# Mutating a minibinder against a zinc-binding dehydrogenase

The target is a zinc-binding dehydrogenase from Actinomycetaceae, possibly just one domain of it.

Target sequence: AEYVCGPADLLLKVPDSLDLRAAAMVDPAAIALHAILRTKLTVGSRVAVTGGGGPIGLFAIQWARIMGASQVVSIDVTKEKIPLAKEAGADEAVSDWGDLEDIGGGFDIIIETSGARVVPDLAVSVLARHGELVLIGIPNADITISDSSWARLMRLEAAIMGSWNSFSAPFPGHEWRTAVEKLNSGDLKWEFMITHELGLDSVAETIKRMYNREIHSSKVIFMPDKTRQ

Starting binder: SPPEFMLEIEREEDESGIRFTFTLTVLNGGRPVDEDTMRMARAQNAEILSVALRVFAELGAEVLAVDVREGDDSVTSTVLLAKPN

Predicted starting complex, target first:
Amino acid sequence: AEYVCGPADLLLKVPDSLDLRAAAMVDPAAIALHAILRTKLTVGSRVAVTGGGGPIGLFAIQWARIMGASQVVSIDVTKEKIPLAKEAGADEAVSDWGDLEDIGGGFDIIIETSGARVVPDLAVSVLARHGELVLIGIPNADITISDSSWARLMRLEAAIMGSWNSFSAPFPGHEWRTAVEKLNSGDLKWEFMITHELGLDSVAETIKRMYNREIHSSKVIFMPDKTRQ
Amino acid sequence: SPPEFMLEIEREEDESGIRFTFTLTVLNGGRPVDEDTMRMARAQNAEILSVALRVFAELGAEVLAVDVREGDDSVTSTVLLAKPN
């Protein structure tokens, strides 16, 4: 049997049928699910995912679809990641916040995965009445909420909330078990995500985030990029 | 085809410091790994370790020890860092 990352003193045993490469994706899949479960996302929700081209964002897109969102929009400033977000199921994928506003903002749920310090303030500008912004991405600097965004939060009766899956008790929680099941069944797609090469820049960023405890898992696994062979 | 590698990065912390373990494993279907492939694994490991050490320096982390070991199909680097204040 294979094991996947979790808190250092706990292990989640996976079925022998689960591809080892898919097992490497259980953690980001579970992180995304936990964040969504913190929200009121339901059938018919309009959802935006910021940082939607990264692993956690790509799973957030898929989970939002699975849970019945009527619209899922991805924004990631990295234009090269637009095709990945679309493949994950985003109805629209944009790299410019102006394009997001043109799509007709007013998202019920916004899932912030990027960690970019400017994003929470920008996300407030496109929240719907009673909308919820859930924070997964870990910034490396202070976050500023402008006075106009502050007023907007009040007028919309909106919420900003944090999410931290590693401290959900008991471990392994149903998020990890559900992620394993859906990866194994193919309901969560993972193969297209492994097309990202083992890149030294990605390794460097991962080491930095792990050092600063910005990643929930104590272990991260990088697999070969099959599209570059 | 060129060999494929899997990289595992693990962070552990205890009283002695923060330990990062980088394990680069040859994906060879369980078959014996020849010396040419191990030479490529060692080269890839050296690049990964170089990146890691530069990142730790950028973060201001003090490196206390570095160890590199080989298995039959893997190269493992362990970096021990001092705990931050």
């Amino acid at each position: 049997a294979e094991y996947v990352c979790g808190p250092a003193d706990l292990l989640l045993k996976v079925p022998d049928s689960l591809d080892l490469r898919a097992a490497a994706m259980v953690d980001p899949a579970a992180i995304a699910l936990h964040a969504i479960l913190r929200t009121k996302l339901t059938v018919g929700s309009r959802v935006a995912v910021t940082g939607g081209g990264g692993p956690i964002g790509l799973f957030a897109i898929q989970w939002a679809r699975i849970m019945g969102a009527s619209q899922v929009v991805s924004i990631d400033v990295t234009k090269e990641k637009i095709p990945l977000a679309k493949e994950a199921g985003a109805d629209e994928a944009v790299s410019d916040w102006g394009d997001l506003e043109d799509i007709g903002g007013g998202f019920d749920i916004i899932i912030e995965t990027s960690g970019a310090r400017v994003v929470p303030d920008l996300a407030v500008s496109v929240l719907a009445r009673h909308g919820e912004l859930v924070l997964i991405g870990i910034p490396n600097a202070d976050i500023t909420i402008s006075d106009s965004s502050w007023a907007r939060l009040m007028r919309l009766e909106a919420a900003i909330m944090g999410s931290w899956n590693s401290f959900s008790a008991p471990f392994p929680g149903h998020e990890w078990r559900t992620a394993v099941e859906k990866l194994n069944s193919g309901d969560l797609k993972w193969e297209f995500m492994i097309t990202h090469e083992l890149g030294l820049d990605s390794v460097a960023e991962t080491i930095k985030r792990m050092y600063n405890r910005e990643i929930h898992s104590s272990k991260v696994i990088f697999m070969p990029d099959k599209t570059r062979q | 085809s060129p060999p494929e590698f899997m990289l595992e990065i693990e962070r552990e912390e205890d009283e002695s410091g923060i330990r990062f373990t980088f394990t680069l494993t040859v994906l060879n279907g369980g078959r014996p790994v020849d010396e040419d492939t191990m030479r490529m694994a060692r080269a890839q490991n050296a690049e990964i370790l170089s990146v890691a050490l530069r990142v730790f320096a950028e973060l201001g982390a003090e490196v206390l020890a570095v160890d590199v070991r080989e298995g039959d199909d893997s190269v493992t680097s362990t970096v021990l860092l001092a705990k931050p204040n």

Every structure here is computed, and every effect on binding is a model's judgment of the interface, not a measurement.

## Design 1: E8D, E10D, E13M, L81I

On the binder's first strand, E8 touches target I221, E10 grazes the target, and E13 forms a salt bridge with target R213. Binder L81 meets target Y211.

Predicted affinity decreases from the starting design, our first reference. The model cannot place this variant reliably, though methionine's inability to form that salt bridge may contribute.

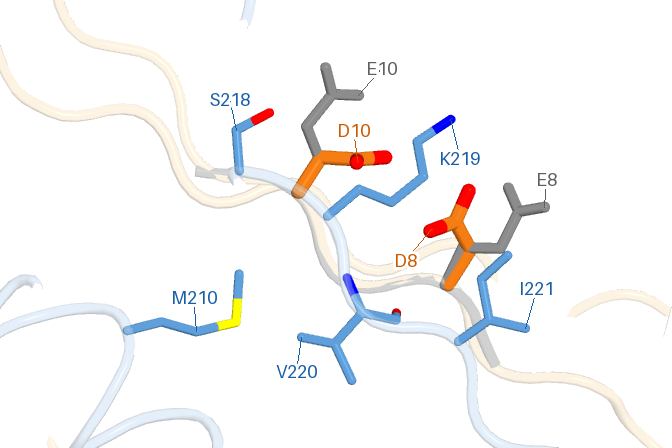
E10D and E8D overlaid on the earlier pose near target K219 and I221, with old side chains gray, new ones orange and target residues blue. Each close-up shows one of several predicted models, with close polar atoms joined by dashes; the text counts only contacts that most of the models share.

## Design 2: L7A, R11K, L59F, P84I

Binder L7 rests against target V203 and F222, while binder R11 hydrogen-bonds to the target backbone at M210 and Y211. Binder L59 touches target K208 and Y211, and P84 brushes the latter.

This design is less likely to bind, by the model, and its placement is uncertain. Alanine may give up useful hydrophobic contact.

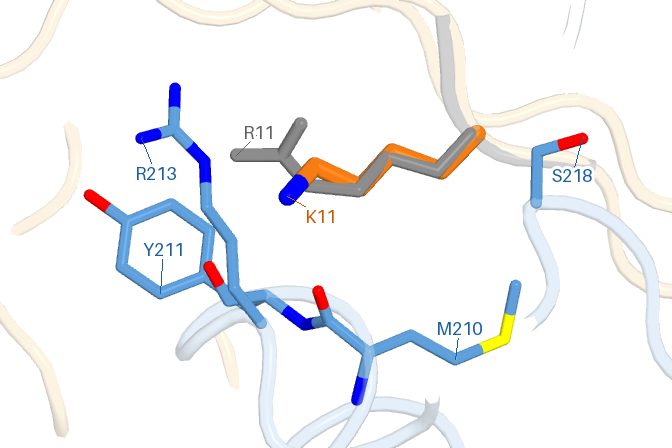
R11K overlaid on the earlier pose near target M210, Y211 and R213.

## Design 3: E4Y, R11E

Binder E4, in a loop, touches target P224. Binder R11 sits close to another positive charge, target R213.

The pair is predicted to strengthen binding greatly and becomes the reference. Y4 hydrogen-bonds to target R21 and nestles against target I194, I221 and M223. The first strand slides by two residues, so binder F5 replaces L7 as the backbone partner of target F222, and E11 pairs with the target backbone at H216.

Tyrosine probably suits this mostly hydrophobic patch, while glutamate removes a repulsion, but their contributions cannot be separated.

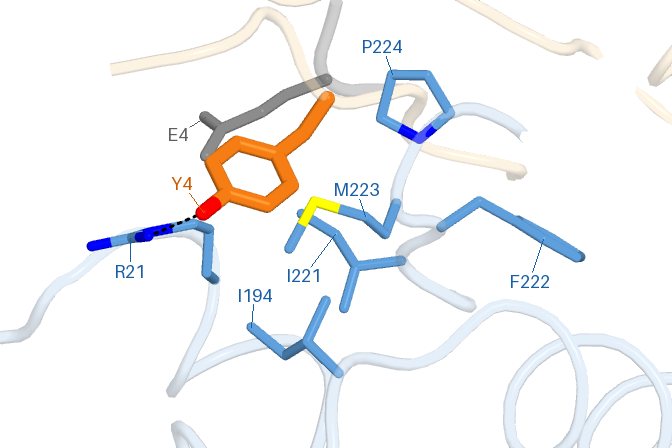
E4Y beside target R21, I194, I221 and M223, with the old binder overlaid on the new pose.

## Design 4: Y4P, F5W, A52H, L59V

Binder Y4 and F5 hold the strand's start against target R21 and F222. On the binder helix, A52 skims target I207 and L59 meets target K208 and Y211.

The model expects a much weaker binder and finds no dependable pose. Proline cannot reproduce tyrosine's reach or hydrogen bond, one plausible cause.

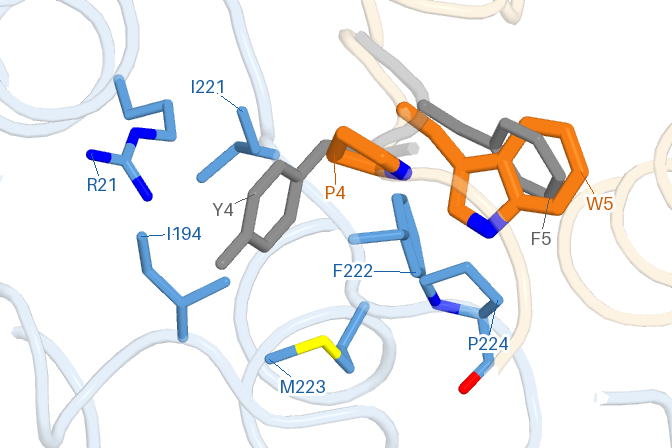
Y4P and F5W overlaid on the earlier pose near target R21 and F222.

## Design 5: I9T, F20Y

Binder I9 contacts target T206 and M210, and binder F20 lies against target I207, M210 and Y211.

Predicted affinity falls sharply. Y20 gains a hydrogen bond to the target backbone at Y211, but the two positions lose target T206 and I207. Hydroxyl groups may fit poorly around the nonpolar target M210.

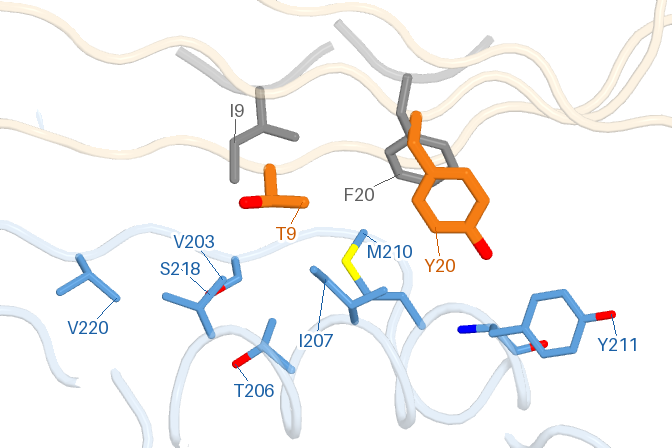
I9T and F20Y near target T206, I207, M210 and Y211.

## Design 6: D36E, M40L, A41L, L81I

On the binder helix, D36 and A41 make no lasting target contact, and M40 only grazes target P224 and Q229. Binder L81 touches target Y211.

This design is more likely to bind, by the model, and all four mutations carry forward into the new reference. L40 settles against target P224 and K226, and binder I48 gains target V203. E36 and L41 remain off the interface, and I81 keeps its partner. A better-seated helix could explain the gain, though no mutation is tested alone.

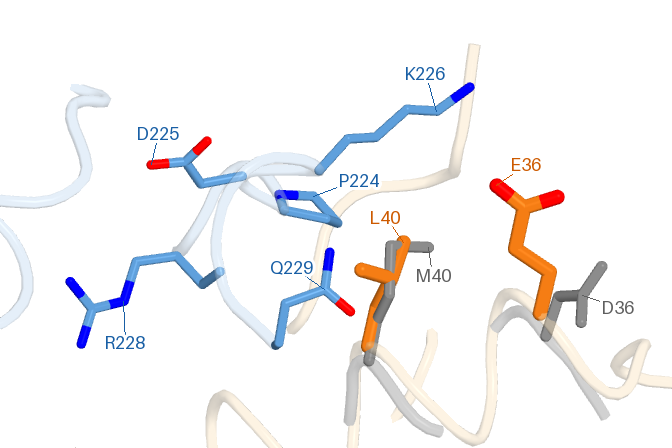
M40L and D36E near target P224 and K226.

## Design 7: I9V, E11R, E36D, Q44I

In the new reference, binder E11 forms a salt bridge with target R213. Binder I9 touches target T206 and M210, binder Q44 meets target F222, and binder E36 has no steady partner.

These mutations are predicted to weaken binding substantially. V9 loses target T206, and R11 puts like charges together again, probably outweighing I44's added contact with target P224.

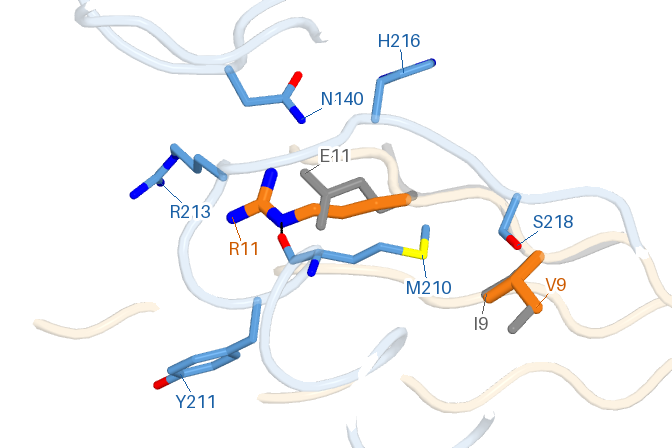
E11R and I9V near target M210 and R213, with the old binder overlaid on the new pose.

## Design 8: E11R, Q44I

Here only binder E11 and Q44 change, the partners of target R213 and F222.

Predicted affinity again drops steeply, so the previous design's other mutations are not needed for a large loss. R11 gives up both the salt bridge and the backbone pairing with target H216. Charge reversal is the likelier cause, but Q44I may share responsibility.

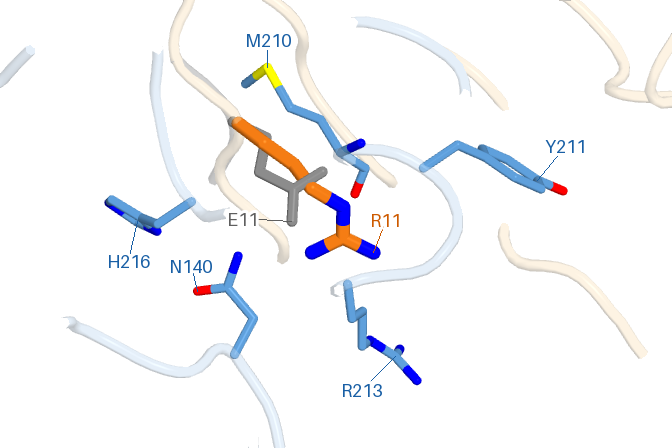
E11R near target R213 and H216, with the old binder overlaid on the new pose.

## Design 9: F5M, L7F, F22Y, V51A

Binder F5 and L7 pair with the target strand at F222 and V220. Binder F22 touches target I207, and binder V51 touches target A204.

By the model, binding is far less likely, and no clear pose emerges. A bulkier position 7, a more polar 22 or a smaller 51 could each disturb the hydrophobic fit.

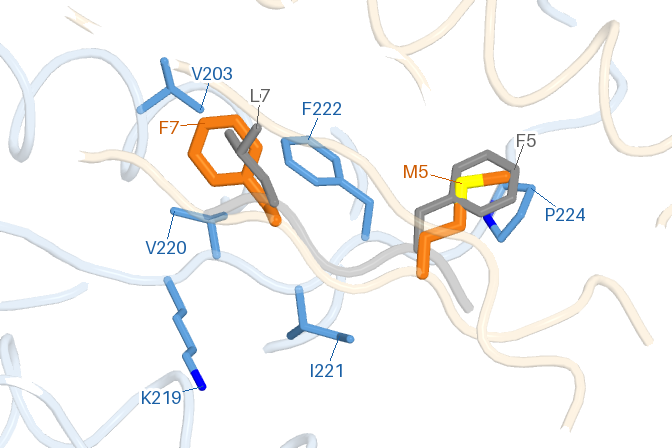
L7F and F5M overlaid on the earlier pose near target V220 and F222.

## Design 10: E36K, R39M

Neither E36 nor R39, both on the binder helix, contacts the target consistently.

This is expected to be a much weaker binder. The new side chains also stay off the target, yet binder M6, L7 and I9 lose contacts while Y4 and F5 lean onto target F222. Local contacts do not explain this rearrangement.

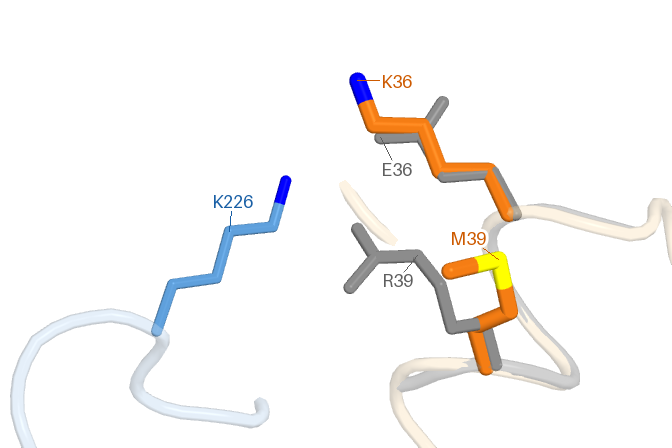
E36K and R39M with target K226, with the old binder overlaid on the new pose.

## Design 11: P2L, F22M, R39Q, A52V

Binder P2 rests on target P224 and K226. Binder F22 contacts target I207, which A52 just brushes, while R39 is off the interface.

Predicted affinity decreases markedly. With the pose unresolved, the cause is unclear, although losing rigid rings at positions 2 and 22 might loosen the fit.

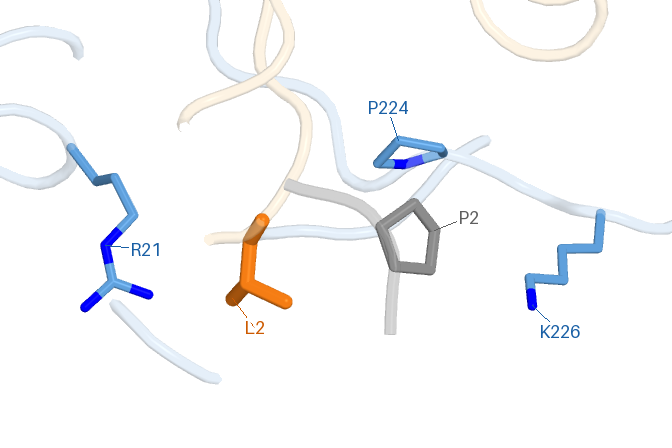
P2L overlaid on the earlier pose near target P224 and K226.

## Design 12: I9S, E11D, F20I, L59R

Binder I9, E11 and F20 surround target M210, and binder L59 lies against target K208 and Y211.

The set is predicted to weaken binding severely. D11 keeps the salt bridge and adds a hydrogen bond to target H216, and R59 adds one to target N212. However, S9 loses target T206, as threonine and valine did. Extra polar bonds apparently cannot replace hydrophobic bulk.

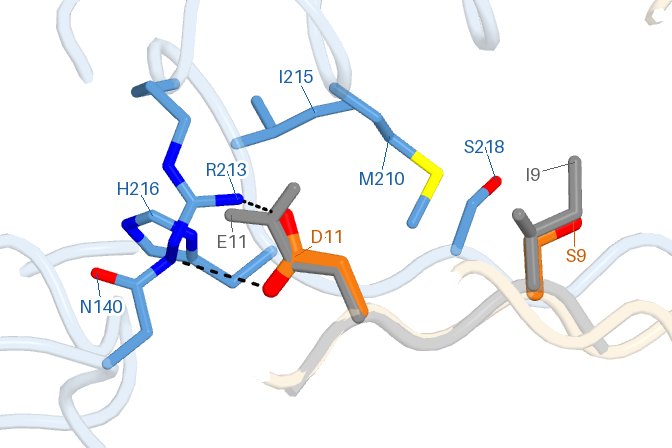
E11D and I9S near target M210, R213 and H216, with the old binder overlaid on the new pose.

## Design 13: Y4R, F5E, M6I, A65S

Binder Y4 bonds to target R21, F5 touches target P224, and M6 spans target A24, K219 and I221. Binder A65 has no regular target contact.

Binding becomes much less likely, by the model, with no trustworthy pose. Charges may suit this largely nonpolar stretch badly, especially an arginine near target R21.

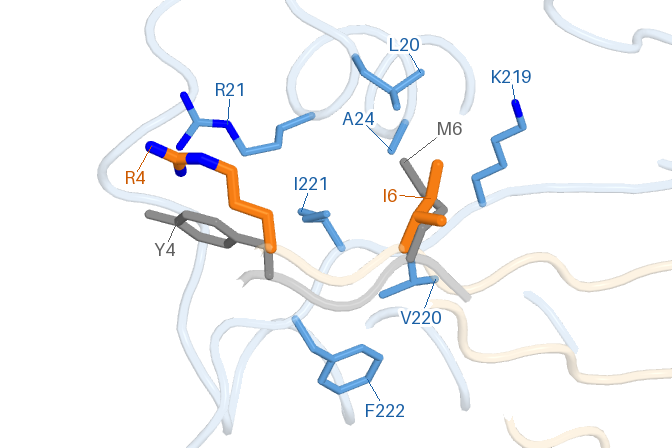
Y4R and M6I overlaid on the earlier pose near target R21, A24 and I221.

## Design 14: M6V, L7Y, E11M, I81Y

Binder M6 and L7 flank the target strand from K219 to F222. Binder E11 pairs with target R213, and binder I81 touches target Y211.

A far weaker binder is predicted. Y7 reaches target V203 and Y81 keeps its partner, but V6 loses target A24 and I221, and M11 has no salt bridge. Both lost reach and lost charge probably matter.

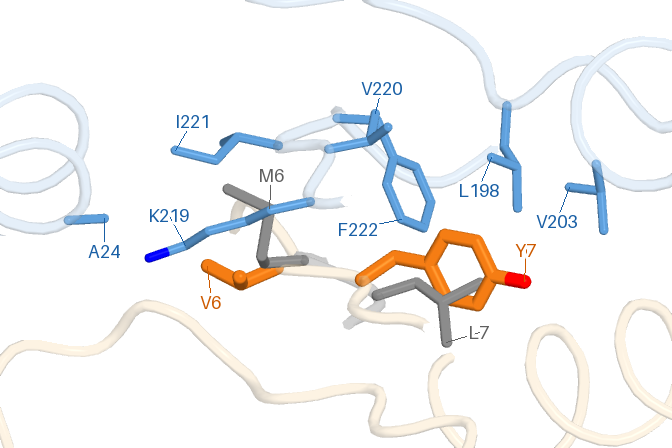
L7Y and M6V near target A24, V203, I221 and F222, with the old binder overlaid on the new pose.

## Design 15: F5M, I81F

Binder F5 pairs with the backbone of target F222 and touches target P224, while binder I81 meets target Y211.

Predicted affinity is essentially unchanged, and the reference stays. Both replacements preserve these contacts, suggesting some freedom among hydrophobic side chains here.

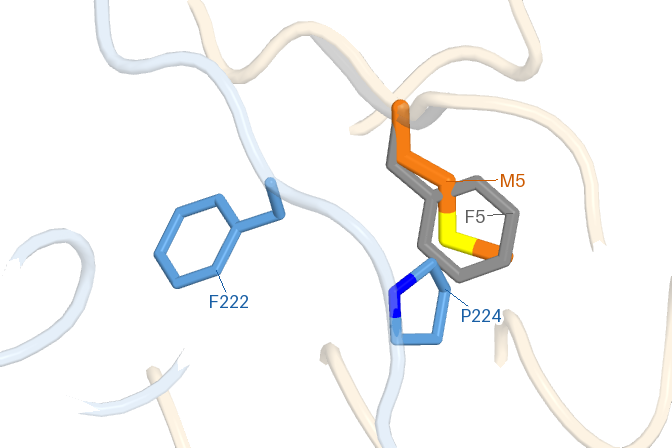
F5M beside target F222 and P224.

## Design 16: F5I, E13N, L24K, L59M

Binder F5 and L24 sit near target F222, the latter only glancingly. Binder E13 forms a salt bridge with target R213, and binder L59 touches target K208 and Y211.

The model predicts a large loss of affinity and leaves the pose in doubt. Removing an acid near target R213, or adding a charge near target F222, could be responsible.

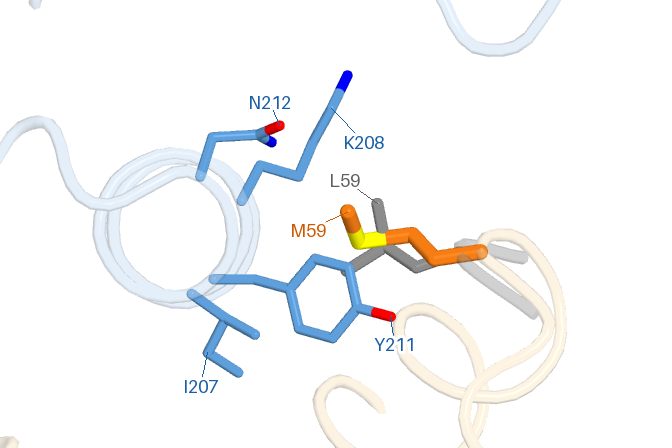
L59M overlaid on the earlier pose near target K208 and Y211.

## Design 17: F20L, R39L

Binder F20 touches target M210, and binder R39 makes no sustained contact.

Together they are predicted to weaken binding considerably. L20 keeps its partner and L39 gains none, but binder L7 loses side-chain contact with target V220 and F222. The shift resembles design 10, and local contacts offer no clear explanation.

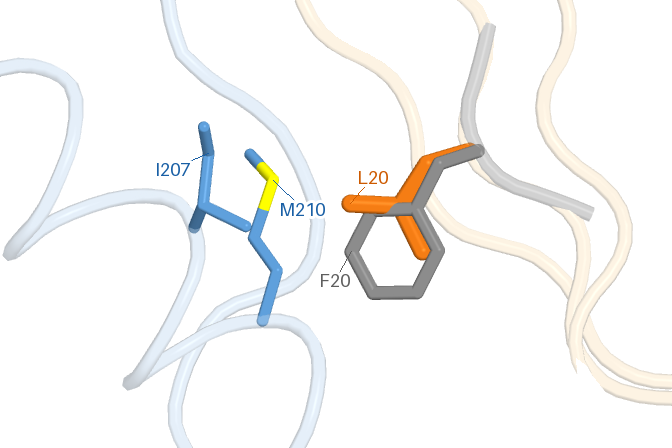
F20L near target I207 and M210, with the old binder overlaid on the new pose.

## What the target wants

Design 6 is the best overall, carrying E4Y, R11E, D36E, M40L, A41L and L81I. It has a confidently modelled interface and is expected to bind far more strongly than the start.

Final binder: SPPYFMLEIEEEEDESGIRFTFTLTVLNGGRPVDEETMRLLRAQNAEILSVALRVFAELGAEVLAVDVREGDDSVTSTVLIAKPN

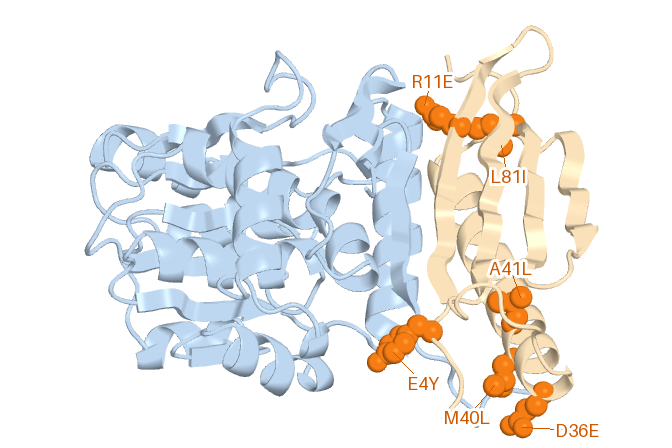
The final complex, with the target pale blue, the binder pale orange and the mutated side chains as orange spheres.

The predictions favor a binder strand that pairs with target H216 through F222, using the backbones of binder positions 5, 7, 9 and 11. They favor tyrosine at 4, bonded to target R21, and glutamates at 11 and 13, facing target R213. Hydrophobic M6, L7, I9 and F20 cover the surface around target I221, F222 and M210.

On the binder helix, the favored pattern is L40 against target P224, E47 near target H196 and R228, and nonpolar side chains at 48, 51, 55 and 59 along the target helix from V203 to Y211. Binder positions 5 and 81 appear to tolerate some hydrophobic swaps.

Because mutations came in groups, the warnings are inferences. The predictions argue against positive charge near target R213, smaller or more polar residues at binder 9 and 20, and replacing Y4. They also counsel care off the interface, since every design that changes binder R39 fares much worse.